The target was a DUF3284 domain-containing protein from Selenomonas, and the sequence used here may cover just one domain of it.

Target sequence: MDKQMVQVLSSIHFAERYEALCNQYSYNFRKRFVNYDNNHVLDIFREIGYQVKFHKRENFFQSVRKVGVYQFKYNISIKSGGVELIWYVMKNNKYYTGDIFSDLEYDLLNLKHRRSLPIFRNYEDLRGILTIAFRMYEDMTAAFLRVYREVSQEDESSVISP

The starting design was a 65-residue minibinder: MIRFSDLSEEDQRRVRRRTKMFFGADPSGTVREIKARLLAQYDQMPEPARQAVDRFIKLLREAEQ

Predicted starting complex, target first:
Amino acid sequence: MDKQMVQVLSSIHFAERYEALCNQYSYNFRKRFVNYDNNHVLDIFREIGYQVKFHKRENFFQSVRKVGVYQFKYNISIKSGGVELIWYVMKNNKYYTGDIFSDLEYDLLNLKHRRSLPIFRNYEDLRGILTIAFRMYEDMTAAFLRVYREVSQEDESSVISP
Amino acid sequence: MIRFSDLSEEDQRRVRRRTKMFFGADPSGTVREIKARLLAQYDQMPEPARQAVDRFIKLLREAEQ
């Protein structure tokens, strides 16, 4: 994992927060909620303050934040009864960085196995997971912009500062 | 030769989400062909993107087993 991404994830305490999320929602897989209504799920996103698009073929919900040349994509898949969370960045319409939270944790900590996804048994569990996940998404986005801006300012300072 | 369609349903979903991320397109053909497309672009990718490709290639190897 590159130095900038380590700095982004460390600055928001990603590893501790993702572990806590997964531990809080570590329910028996047999009890997962698979017969949910997509309209109710869309209502949950709206109630926590996010408009999302459902990508039917790939089966995920997506929220997009655009900042200059960057697009931050928050992808959530729930069909398996676990919540798969993806944060990734496009730069000038090309994939730049980001991955599934479990892979980011795995790479950051040099784990031997990826952590099991958080499980929801009902809509209240799902709301709880998504509330935490979107706080993490927003913090990751802010940290990415801060880290990348600091690198740019450092380069500008070395040219401007004699 | 393992085709994308021969993967488990879960592995197909994981592969689709990543190929959408990398290529903007659905996967097709064999797992070997998907790897070849990634590796053809690899040296032109920025470092963070190459690291994400490395993780995905591990996933594809595991799915072939």

The site on the target spanned strands carrying F60, E84, I86, Y88, Y95 and Y96, a helix carrying D103, Y106 and D107, and loop residues including M1, D2, E58, D99, I100 and R114. The binder faced it mainly with helices 1 and 3. All structures and binding effects described here came from computational prediction, and none was measured. In each round, a script made one mutation in the current lead, meaning the best design up to that point.

Round 1 was S8P, and the complex was predicted to form about as readily as before. This binder loop position had no steady contact with the target as either serine or proline. A hydrogen bond appeared elsewhere, from binder K58 to target Y106, but brought no clear advantage. The starting design remained the current lead.

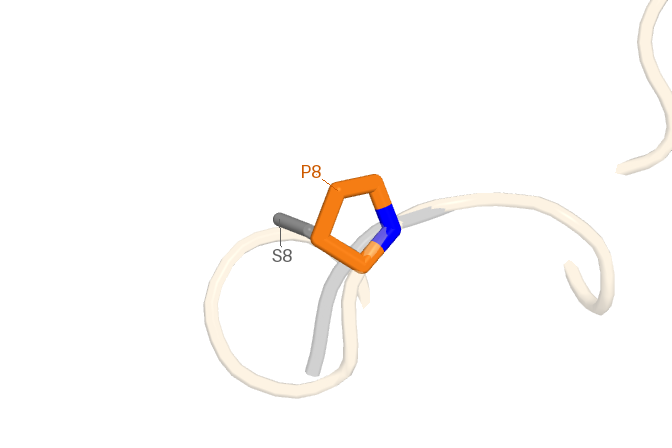
S8P in close-up, with the old side chain gray, the new one orange and no target residue (blue in these views) near enough to be drawn. In every panel, a dashed line is a polar contact in that particular model; the description keeps to bonds found in a majority of the models.

In round 2 the change was F22I, and the predicted hold on the target was looser. F22, in binder helix 1, had rested against target Y95, whereas the isoleucine variant could not be placed on the target with confidence. A shorter, branched side chain may have been a poor substitute for a flat ring beside that tyrosine. F22 stayed.

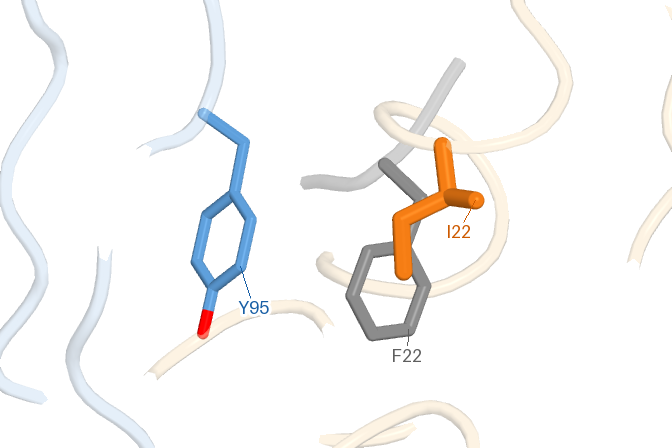
F22I beside target Y95, with the variant laid onto the earlier design's pose.

With K20R in round 3, binding was expected to increase. The lysine in helix 1 had both touched target E58 and formed a salt bridge with it. Arginine kept the contact but not the bridge, so the contacts did not explain the gain. K20R was carried forward into the current lead.

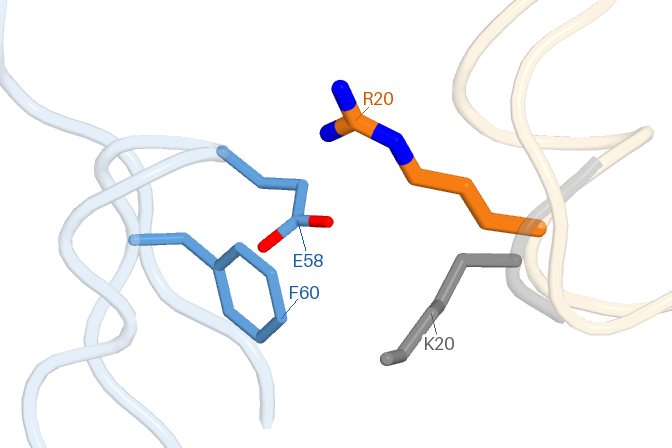
K20R with target E58 and F60.

Upon R55E in round 4, the modelled complex formed far less readily. R55, in binder helix 3, had made salt bridges with target D99 and D107 and lain against the latter. No reliable binding arrangement emerged for the variant. Glutamate would put a negative charge beside those aspartates, probably turning attraction into repulsion, and it was dropped.

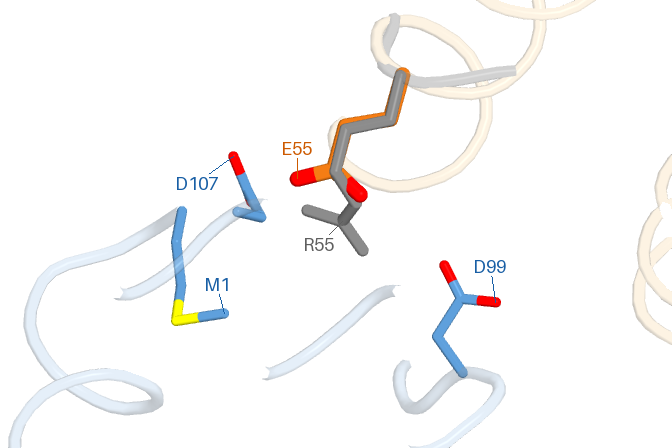
R55E with target M1, D99 and D107, the variant superimposed on the earlier design's pose.

Round 5 brought A49W, and the predicted grip was much looser. A49, in helix 3, had sat against target Y95 while its backbone hydrogen-bonded to the backbone of Y96. With tryptophan, the binder's placement became uncertain. Backbones have to come very close to bond this way, which likely left no room for a bulky ring system. Alanine was retained.

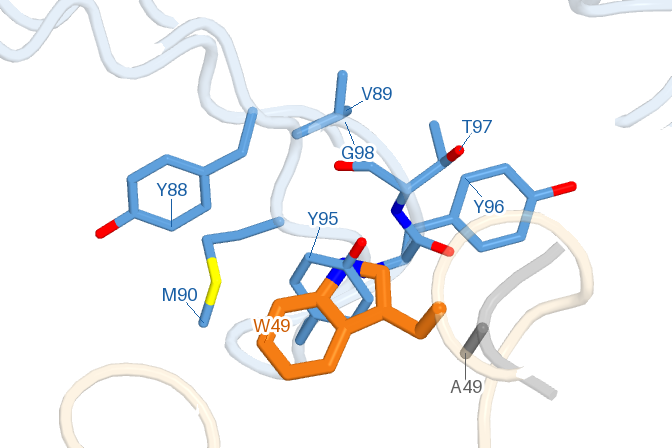
A49W among target Y88, Y95, Y96 and their neighbours, with the variant laid over the earlier design's pose.

For P46L in round 6, binding was expected to fall below that of the current lead. The proline, in the binder loop before helix 3, had leaned on target Y96, and the leucine variant gave no dependable model of the complex. Proline stacks well on aromatic rings and stiffens the backbone, and losing either property could have mattered. P46 stayed.

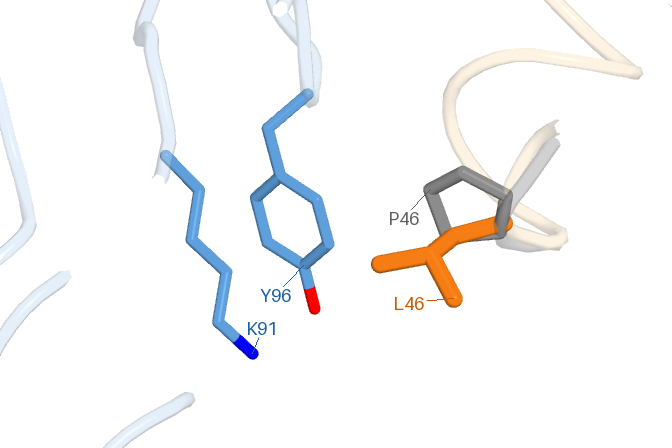
P46L near target K91 and Y96.

Upon R17A in round 7, the complex was predicted to form more readily. In the current lead, this helix 1 arginine had a hydrogen bond to target S77, a salt bridge with E84 and contacts with I86 and I100. Alanine kept only the I100 contact, but binder R13 now lay against target E84 and binder R20 reached target F60. Removing a long, charged side chain from beside the isoleucines may have let its neighbours settle better. R17A was kept.

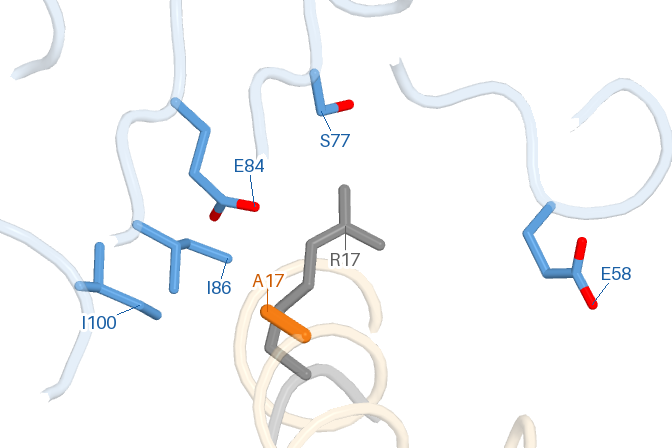
R17A with target E58, S77, E84, I86 and I100.

The change in round 8 was D54N, and the computed hold was tighter. Neither side chain at this helix 3 position touched the target steadily, and binder Q51 even lost its hydrogen bond to the backbone of target D2. The contacts therefore offered no explanation, although shedding a negative charge might have helped near an acidic site. D54N joined the current lead.

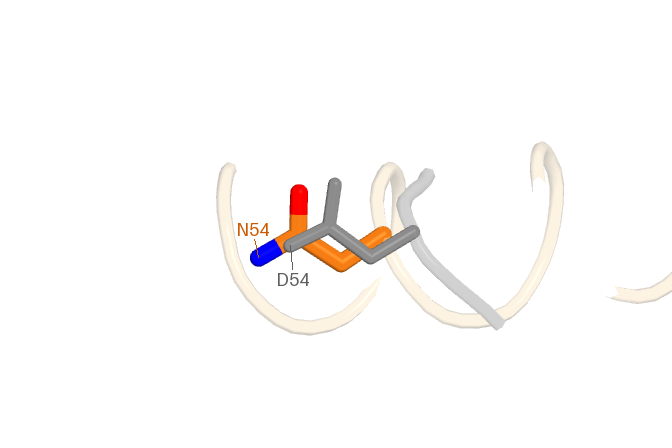
D54N, with no target residue close enough to be drawn.

With R55Y in round 9, binding was expected to decrease sharply. Tyrosine gave up the arginine's salt bridges to target D99 and D107, instead hydrogen-bonding to D103 and R114 and touching D103 and Y106. Elsewhere, binder R20 gained a salt bridge with target E58, while binder E62 lost one with target R114. Together with R55E, this suggested that the position needed a positive charge, for which neutral hydrogen bonds did not compensate. R55 stayed.

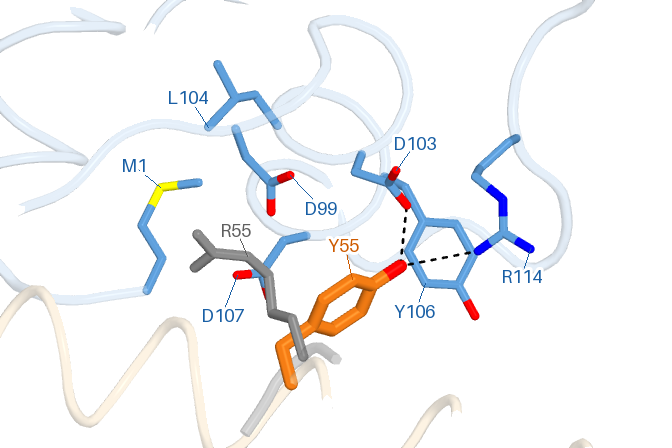
R55Y with nearby target residues, including D99, D103, Y106, D107 and R114.

Upon R18I in round 10, the predicted complex formed much less readily. R18, in helix 1, had been salt-bridged to target D99 and D103, although it also sat near the like charge of target R114. The isoleucine variant could not be positioned with any certainty. A hydrocarbon side chain presumably left those aspartates without their partner, and the mutation was discarded.

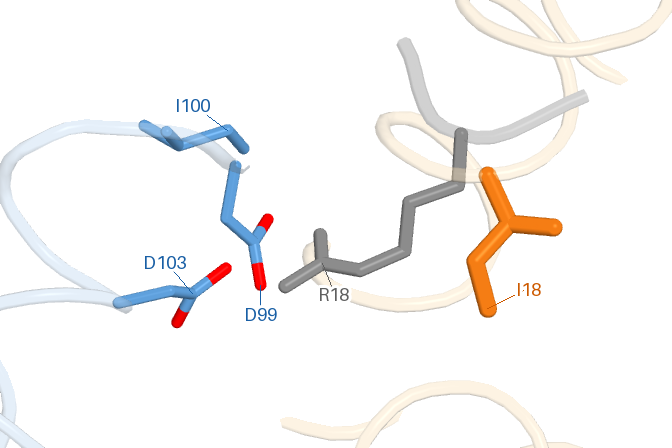
R18I with target D99, I100 and D103.

Round 11 tested A17I, and the modelled hold was neither clearly tighter nor looser. Isoleucine added target I86 to the alanine's I100 contact, and binder E62 gained a hydrogen bond to target Y106. However, binder R20 lost touch with target F60, as did binder M21 with target D99. These shifts may have cancelled out. The position seemed to tolerate either nonpolar residue, and the current lead kept alanine.

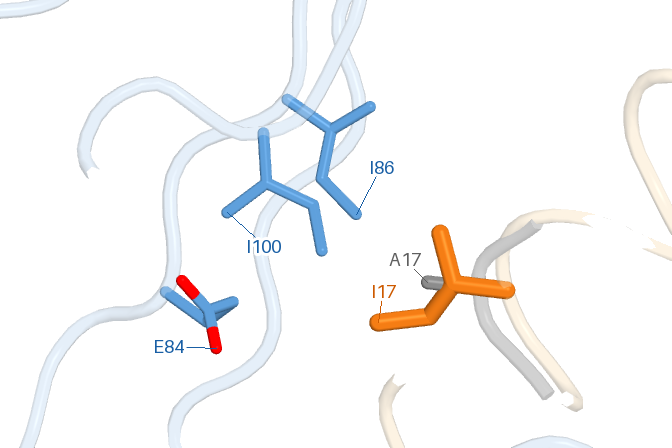
A17I with target E84, I86 and I100.

With Q51K in round 12, binding was expected to weaken. The glutamine in helix 3 had been hydrogen-bonded to the backbone of target M1 and in contact with D2. Lysine kept only the D2 contact and formed no salt bridge there. The neutral amide was apparently a better match for the start of the target chain, so Q51 remained.

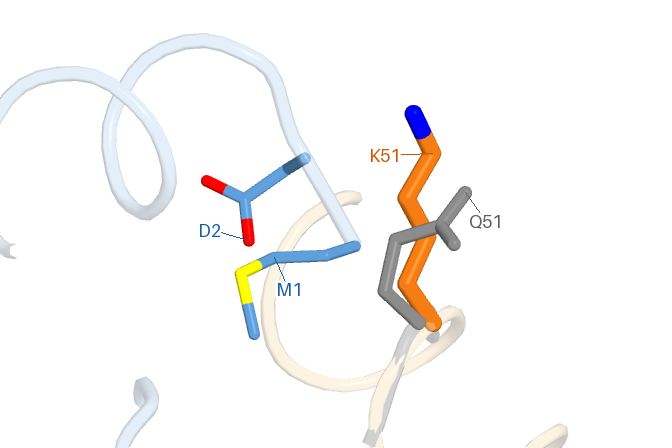
Q51K with target M1 and D2.

Upon R13K in round 13, the complex was predicted to form far less readily. R13, in helix 1, had lain against target E84 and made a salt bridge with it, whereas lysine only grazed S80 and E84. Since the charge was unchanged, arginine's longer reach or broad, flat tip probably made the difference for this pairing. The mutation was not kept.

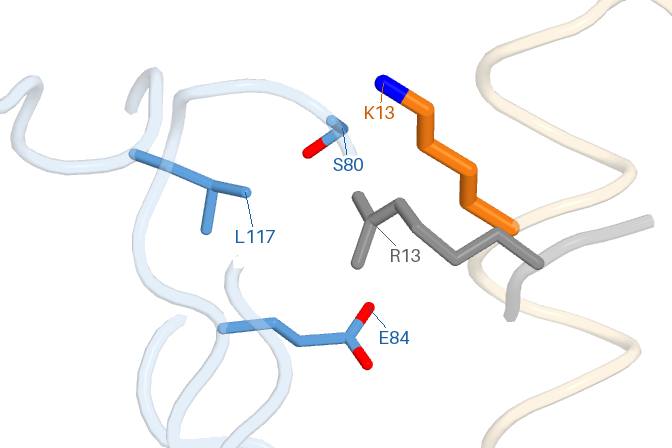
R13K with target S80, E84 and L117.

In round 14 the change was R13E, and the predicted hold was looser. Glutamate left target E84 and instead met target K79, forming a salt bridge. Binder R16 now sat near the like charge of that lysine, and binder R18 gained contact with target D99. Finding another partner may explain why reversing the charge cost less than R13K had. The current lead still kept R13.

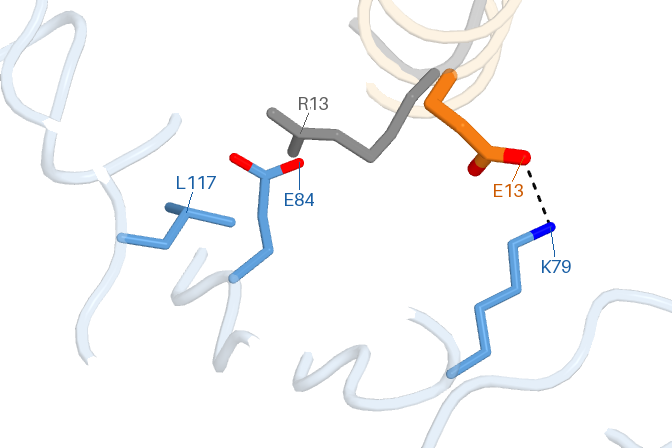
R13E with target K79, E84 and L117.

With R20K in round 15, binding was expected to decrease. Going back to lysine restored the salt bridge with target E58 but lost the arginine's close fit against E58 and F60, while binder R55 gained contact with target D99. As in round 3, arginine came out ahead without the bridge, suggesting that its broader surface counted for more here than ion pairing. R20 stayed.

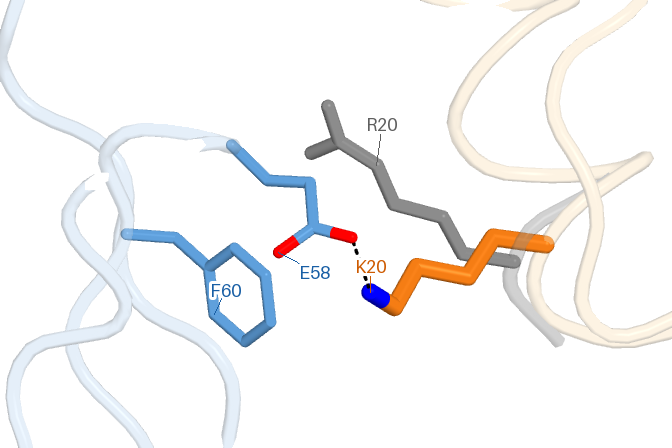
R20K with target E58 and F60.

Upon R18K in round 16, the modelled complex formed far more readily. Lysine preserved the salt bridges with target D99 and D103, added contact with I100 and no longer showed the close approach to positively charged R114. Elsewhere, binder R13 shifted its packing from target E84 to L117, binder A17 reached target I86, and binder R55 touched target D99. Read alongside R18I, this suggested that the aspartates needed a positive partner and that a more compact one fitted better. R18K was carried forward.

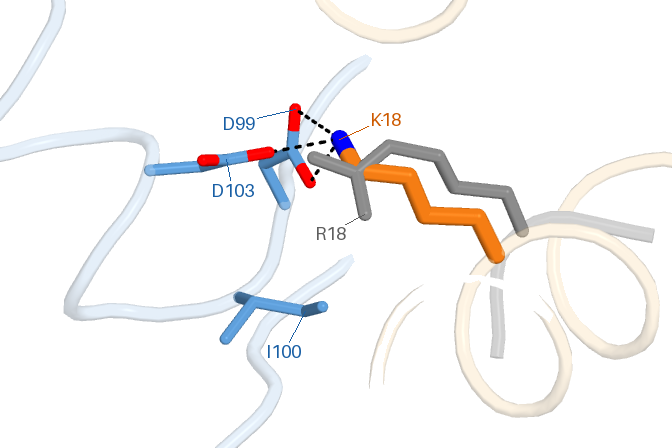
R18K with target D99, I100 and D103.

Round 17 tried R13E on this updated lead, and the predicted hold was about unchanged. The arginine's salt bridge with target E84 and contact with L117 gave way to a salt bridge with K79. Binder D26 gained contact with target E58, and binder A17 lost its contact with target I100. The mutation had cost more in round 14, so K18 may have made the interface less dependent on position 13. With no clear gain, R13 was retained.

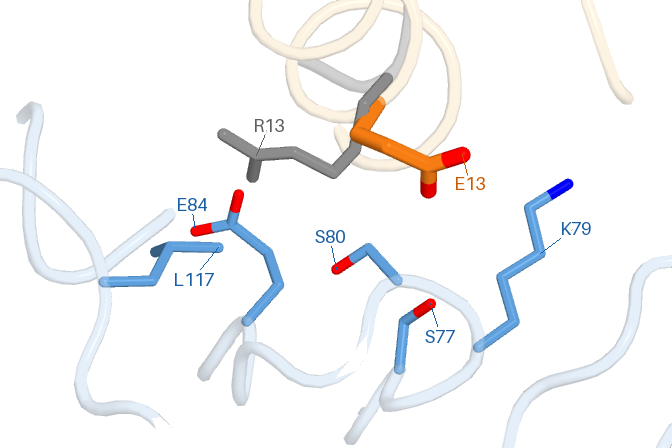
R13E with target S77, K79, S80, E84 and L117.

The best design overall carried R17A+R18K+K20R+D54N. It was predicted to bind far better than the starting design, and its interface was modelled with confidence.

Final sequence: MIRFSDLSEEDQRRVRAKTRMFFGADPSGTVREIKARLLAQYDQMPEPARQAVNRFIKLLREAEQ

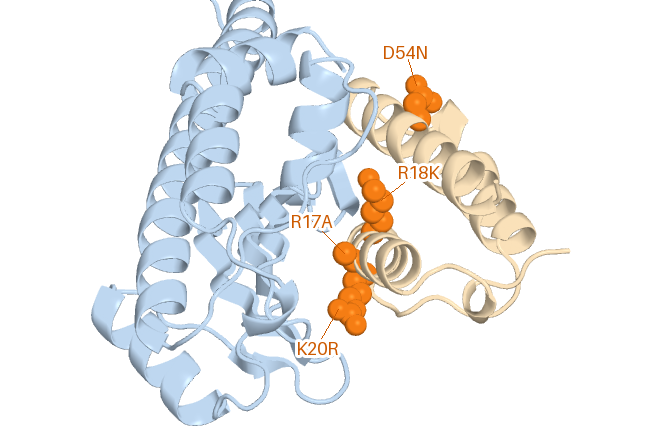
The whole final complex, with the target pale blue, the binder pale orange and the side chains that differ from the start as orange spheres.

For this target, the predictions favored positive binder side chains facing the acidic patch: lysine at 18 for target D99 and D103, and arginine at 55 for D99 and D107. Around target Y95 and Y96, they favored keeping the binder's aromatic F22, rigid P46 and small A49, whose backbone paired with the target strand. They also preferred arginine at binder position 20 against target E58 and F60, a nonpolar residue at 17 by I86 and I100, glutamine at 51 by M1 and D2, and asparagine over aspartate at 54. At 13, arginine paired with target E84 was the safest choice, with glutamate comparable only once K18 was present.

The largest predicted losses, and so the main things to avoid, came from removing the positive charge at 18 or 55, adding bulk at 49 and putting lysine at 13. Lysine and arginine were not interchangeable on this surface, where the models preferred lysine at 18 but arginine at 13 and 20.